# Substitutions in a minibinder against a cupin domain

The target, a cupin type-2 domain-containing protein from Candidatus Moranbacteria: MNIILQDKARFFDDPEGRRAWIYGFSEYEFQYDEQQSRTVLKWHHHEKIWETIYIIEGELITRWKENGEEKEQAVKAGDLIEPGFVSHTFENRSDGVTKFITVKLVLSGKDKKEVIEKDKVYD

The starting design, an 89-residue helical minibinder: GKRETLDRIQSSLARLSKDPDPPEADVDEVKSMVVPLANRLDMLQALFPLFRQVKDGFVAKDYKRVVAVFQQIAAQMAGRVGAEEAAAQ

Predicted starting complex, target first:
């Protein structure tokens, strides 16, 4: 039995408006995330991790690139996003905070914690 | 450029496809070339179903299967590289 209380999670407060409580393991990372109202995160893609996002509360616009075009789709509580290696961002166009879970699976590599922390390729 | 990276990928895959037990490190090195090239070609979304199979193969440690999926990805990228070269002529 392993229990990690939230006050033991690594806290990350991004000036772009995302707050994260991060629970690191050897092969994956679990996050509880809050994205502030009226924010847009930086565009990026991953090359070494496979990410799954589940919306707990609120609304989010998923924006991604496909054949040189930007696409978007609204998601809400209960929806799941799997970006894979696709270039994307998340935009909160609402007046509320959007709450979500992020799971980051490291596919390969010797130092998997360092891989997770560094595997964002900004556009 | 893009053609040179594709040639390196295809050369590595030709060797690895003949290995009954390809080492994870060699397959990971191929991934490190494939994903950036797919991004430069605007193919990350088009290749998503195949990249999901790559993910499944890494999770299962089935590197022979991953090599086979990378061969399919490389074939599609080769088509896009050829089309870009023809358009740029």
């Amino acid at each position: 039995m392993n229990i990690i209380l939230q006050d033991k999670a690594r806290f990350f407060d991004d000036p772009e408006g995302r707050r994260a409580w991060i629970y690191g393991f050897s092969e994956y990372e679990f996050q509880y995330d809050e994205q502030q109202s009226r924010t847009v995160l930086k565009w990026h893609h991953h090359e070494k991790i496979w990410e799954t996002i589940y919306i707990i509360e609120g609304e989010l616009i998923t924006r991604w690139k496909e054949n040189g075009e930007e696409k978007e789709q609204a998601v809400k509580a209960g929806d799941l996003i799997e970006p894979g290696f696709v270039s994307h961002t998340f935009e909160n166009r609402s007046d509320g905070v959007t709450k979500f879970i992020t799971v980051k699976l490291v596919l390969s590599g010797k130092d998997k914690k360092e891989v997770i922390e560094k595997d964002k390729v900004y556009d | 450029g893009k053609r040179e990276t594709l040639d390196r990928i295809q050369s590595s895959l030709a060797r690895l496809s003949k290995d009954p037990d390809p080492p994870e490190a060699d397959v990971d090195e191929v991934k490190s070339m494939v994903v950036p090239l797919a991004n430069r070609l605007d193919m990350l979304q088009a290749l998503f179903p195949l990249f999901r199979q790559v993910k499944d193969g890494f999770v299962a440690k089935d590197y022979k299967r991953v090599v086979a999926v990378f061969q399919q990805i490389a074939a599609q990228m080769a088509g896009r590289v050829g089309a870009e070269e023809a358009a740029a002529q």

The site on the target consisted largely of loops, spanning H45 to K48, E82 to S87 and L107 to G109, with N67 and the strand residues W50 and E66 alongside. The binder faced it mainly with helices 2 and 3 and the loop between them. All structures and effects on binding described here were computed, not measured. Each mutant was made from and compared with the best design so far, called the reference.

## F51R

Binder F51, in helix 3, lay against target W50 and F85. With arginine there, the mutant came out far behind in the prediction, and no reliable complex emerged. A charged group was probably a poor replacement for a ring between aromatic neighbours.

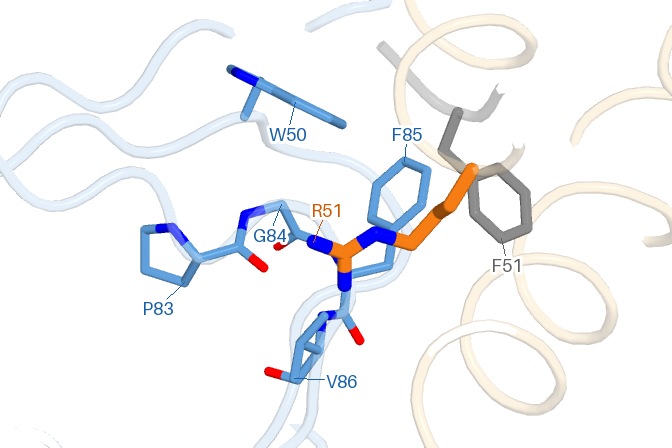
F51R overlaid on the earlier pose near target W50, F85 and V86, with the old side chain gray, the new one orange and target residues blue. These views use one predicted model apiece and draw its polar contacts as dashes; the discussion ignores those that don't recur across predictions.

## D42N

Binder D42, in the loop after helix 2, rested on target N67. The asparagine mutant came out ahead in the prediction and became the reference. N42 only grazed N67, and the binder lost hydrogen bonds from D28 to target S108 and from K31 to the target E47 backbone, along with F58's packing on S108. These contacts did not explain the gain.

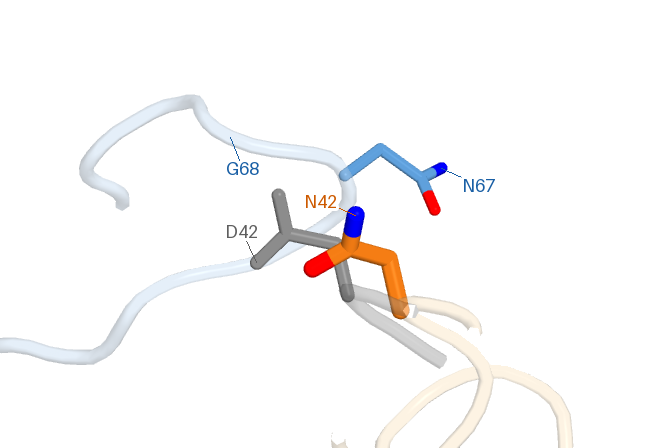
D42N beside target N67 and G68.

## N42V

Valine next replaced binder N42 and its light touch on target N67. The prediction put this mutant far behind, without a dependable pose. Valine branches close to the backbone, which may have disfavoured the shape of this loop.

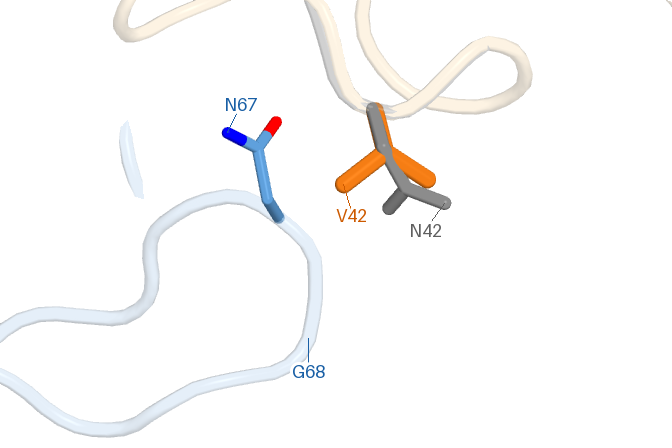
N42V overlaid on the earlier pose near target N67 and G68.

## V35T

Binder V35, in helix 2, packed against target E47 and F85. Threonine left the mutant far behind in the prediction, with its placement uncertain. The two side chains are similar in shape, so the likely problem was a hydroxyl where the target favoured a methyl.

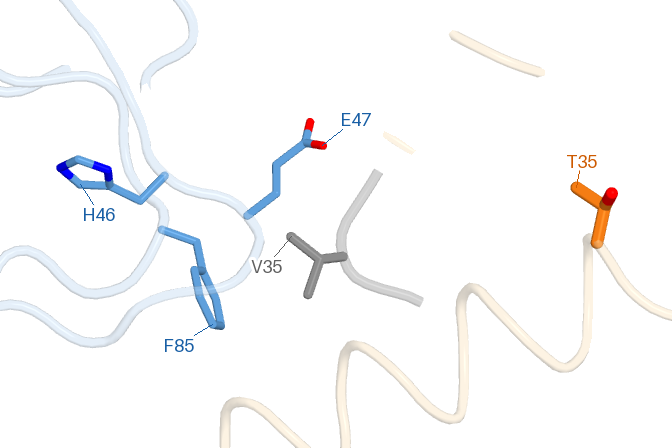
V35T overlaid on the earlier pose near target H46, E47 and F85.

## V35A

The same valine, against target E47 and F85, was then shortened to alanine. This mutant also fell far behind in the prediction and gave no trustworthy complex. Together, the two results suggested that the position needed both nonpolar character and enough bulk.

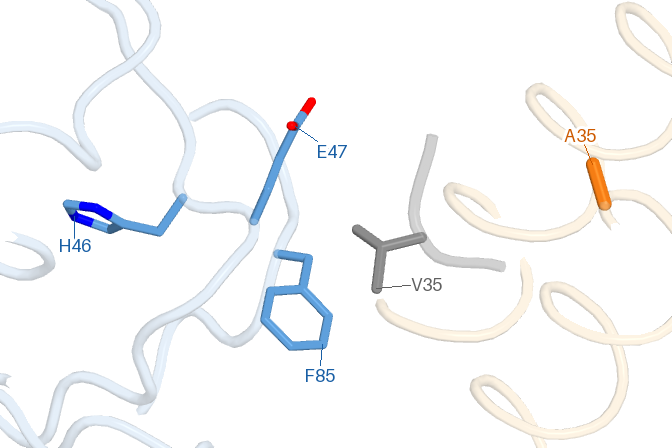
V35A overlaid on the earlier pose near target H46, E47 and F85.

## L44P and F70M

Binder L44, in the loop, contacted target F85 and V86, while F70 in helix 4 had no steady partner on the target. The double mutant came out about level in the prediction and was not kept. P44 retained only V86, and M70 made no lasting contact. Gains elsewhere, including a salt bridge from binder D28 to target K48, may have offset lost packing around target G84 to V86.

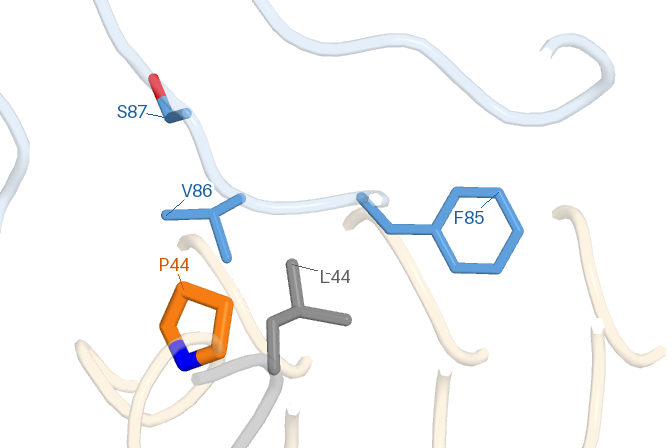
L44P beside target F85, V86 and S87.

## Q45H

Binder Q45, at the start of helix 3, lay on target E66 and V86. Histidine finished roughly even in the prediction, so glutamine stayed. The ring kept both contacts and added a hydrogen bond to E66, which perhaps only repaid the cost of displacing water.

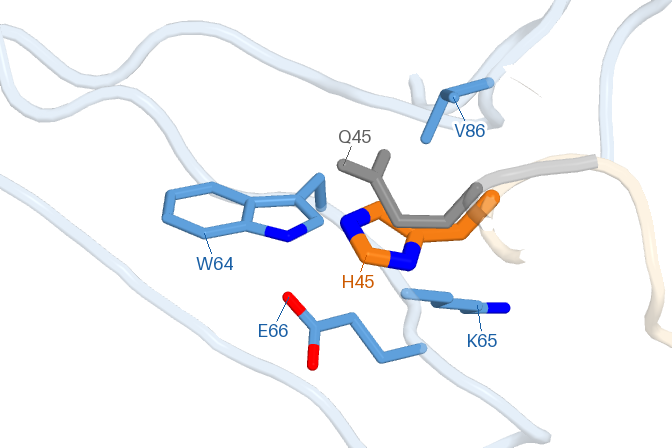
Q45H beside target W64, K65, E66 and V86.

## E24D and K31R

In helix 2, binder E24 brushed target L107, S108 and G109, and K31 hydrogen-bonded to the backbone of target K48. Changing both put the mutant far behind in the prediction, with no reliable pose. Each substitution preserved charge, pointing to size or shape, but this mutant could not separate their effects.

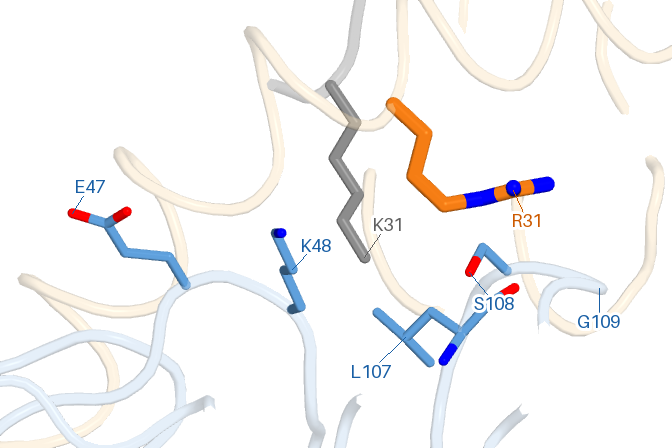
K31R overlaid on the earlier pose near target E47, K48, L107 and S108.

## F48W

Binder F48, in helix 3, packed against target W50, E82 and G84. The tryptophan mutant came out behind in the prediction. It kept W50 and E82 and hydrogen-bonded to the backbone of target E82 and P83, but no longer lay on G84. The larger ring probably fitted less well despite its added bonds.

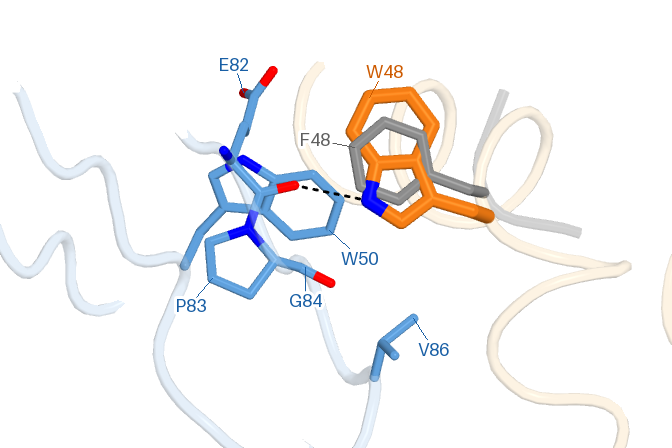
F48W beside target W50, E82, P83 and G84.

## E24F

Binder E24, at the fringe of target L107 to G109, was changed to phenylalanine. In the prediction the mutant probably came out behind, though the result was uncertain. F24 settled on target S108, a small polar residue that may have offered the ring too little cover.

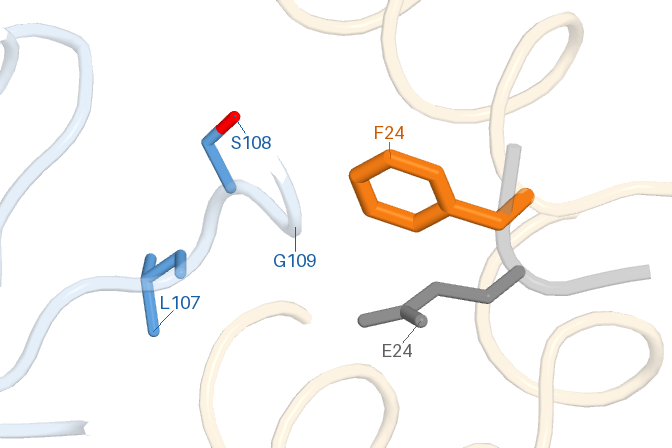
E24F beside target L107, S108 and G109.

## K31F

Binder K31, with its hydrogen bond to the target K48 backbone, was replaced by phenylalanine. This mutant came out far ahead in the prediction and became the reference. F31 packed against target K48, F85, L107 and S108. Nearby, binder D28 gained a salt bridge to K48 and a hydrogen bond to S108, while binder S32 hydrogen-bonded to K48. The ring apparently filled a partly hydrophobic hollow, steadying its polar neighbours and removing a positive charge beside the target's lysine.

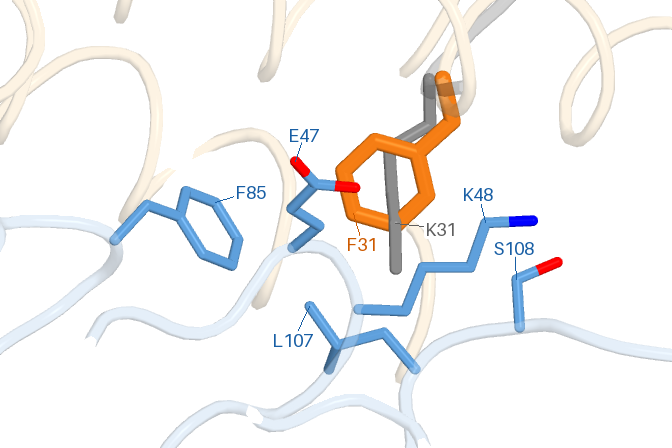
K31F among target K48, F85, L107 and S108.

## A25E

Binder A25, in helix 2, had no steady target contact. The glutamate mutant ran about level in the prediction and was set aside. E25 reached target K110 and formed a salt bridge, but such pairs often add little when exposed to water.

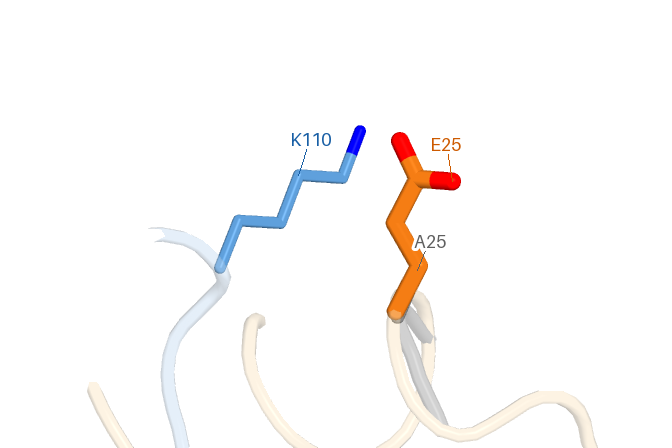
A25E beside target K110.

## E24D

Binder E24, now skimming target S108, G109 and K112, was shortened to aspartate on its own. The prediction placed the mutant about even, and E24 stayed. D24 made no lasting contact, so that light touch seemed dispensable. This cast suspicion on K31R in the earlier double mutant, although the reference had since changed.

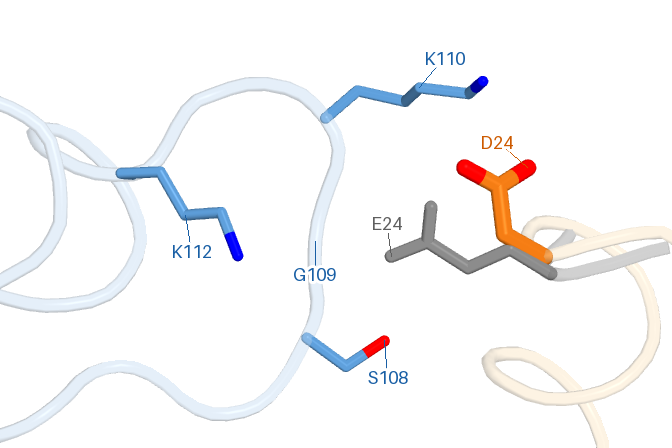
E24D near target S108, G109, K110 and K112.

## F48L

Binder F48, lying across target W50, E82, P83 and G84, was changed to leucine. The mutant came out behind in the prediction. L48 reached only W50, and packing was also lost between binder P36 and target E47 and between binder Q45 and target V86. With both leucine and tryptophan trailing, phenylalanine appeared best matched in size and shape.

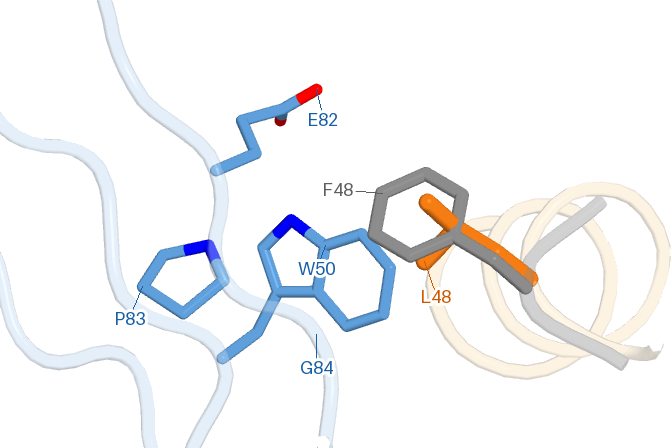
F48L beside target W50, E82, P83 and G84.

## K55M

Binder K55, in helix 3, stretched along target W50 and L107. Methionine put the mutant behind in the prediction. It touched the same residues, so the contacts gave no explanation, though lysine's charge may have interacted favourably with the tryptophan ring.

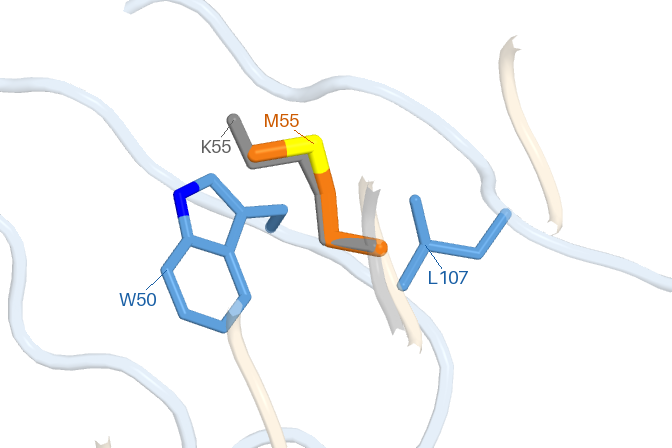
K55M beside target W50 and L107.

## R8E

Binder R8, in helix 1, had no steady contact with the target. Reversing its charge left the mutant about level in the prediction, and the reference stood. E8 likewise found no partner, consistent with a position outside the interface.

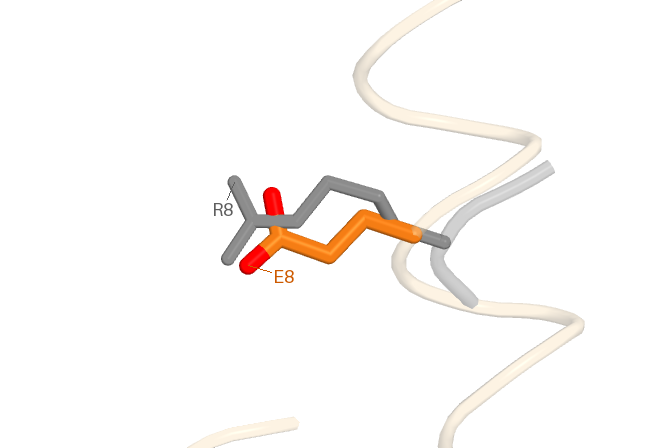
R8E, with no target residue close enough to be drawn.

## D28H and L44Y

Binder D28 formed a salt bridge with target K48 and a hydrogen bond with S108, while binder L44 packed on target F85 and V86. The double mutant came out far behind in the prediction. H28 merely rested on S108, and binder F31 and S32 also lost hold of K48. Y44 kept leucine's partners and added target H45. Disruption around K48 was a plausible cause, but neither substitution was tested alone.

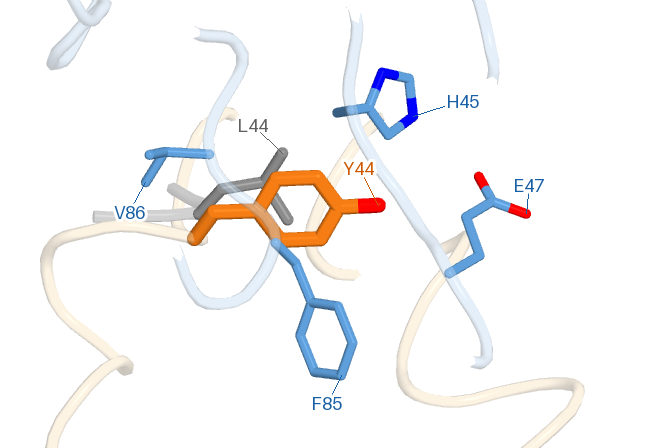
L44Y beside target H45, E47, F85 and V86.

## N39H and L44P

Binder N39, in helix 2, only just reached target H45, and binder L44 lay on target F85 and V86. Together the substitutions came out ahead in the prediction, and both entered the reference. H39 packed against target H45 and S87 and hydrogen-bonded to H45 and the F85 backbone, while P44 contacted only V86. The histidine's contacts offered a likely reason, but its contribution was never isolated from the proline's.

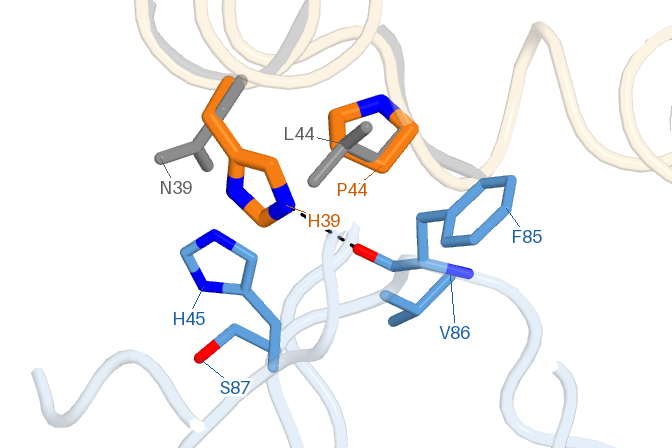
N39H and L44P beside target H45, F85, V86 and S87.

## N42F

Binder N42, now packed against target N67, was changed to phenylalanine. The mutant finished about even in the prediction and was not adopted. F42 only skimmed target N67 and G68. Tolerance of so large a ring suggested that valine's earlier setback reflected its branching more than its hydrophobicity.

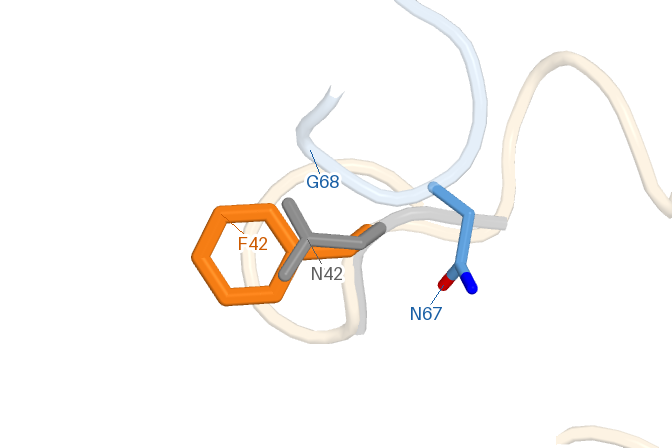
N42F beside target N67 and G68.

## The resulting design

The best design carried K31F, N39H, D42N and L44P: GKRETLDRIQSSLARLSKDPDPPEADVDEVFSMVVPLAHRLNMPQALFPLFRQVKDGFVAKDYKRVVAVFQQIAAQMAGRVGAEEAAAQ

It came out far ahead of the starting design in the prediction, with a confidently modelled interface.

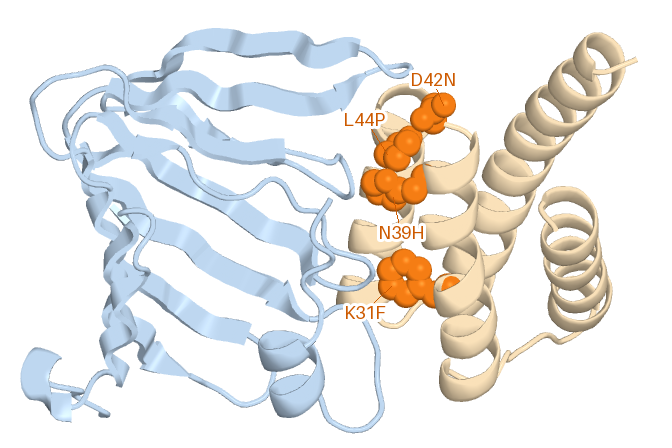
The final complex, with the target pale blue, the binder pale orange and side chains that differ from the start as orange spheres.

## What this target wants from a binder

The predictions favoured a nonpolar centre around target F85, W50 and L107, supplied by binder F31, V35, F48 and F51. Phenylalanine at 31 gave the largest predicted gain. Valine at 35 was preferred to smaller or more polar side chains, and phenylalanine at 48 to both leucine and tryptophan.

Around that centre, the favoured design paired binder D28 and S32 with target K48, and binder R52 with target E82. It kept lysine at 55 along target W50 and L107, and combined histidine at 39, against target H45, with proline at 44. Binder position 42 accepted asparagine or phenylalanine.

The predictions argued against arginine at binder position 51, valine at 42 and methionine at 55, and against the pairs E24D with K31R and D28H with L44Y. Extra polar contacts from positions 25 and 45 brought no clear predicted benefit, so a close fit at the centre appeared to matter more than added bonds at the rim.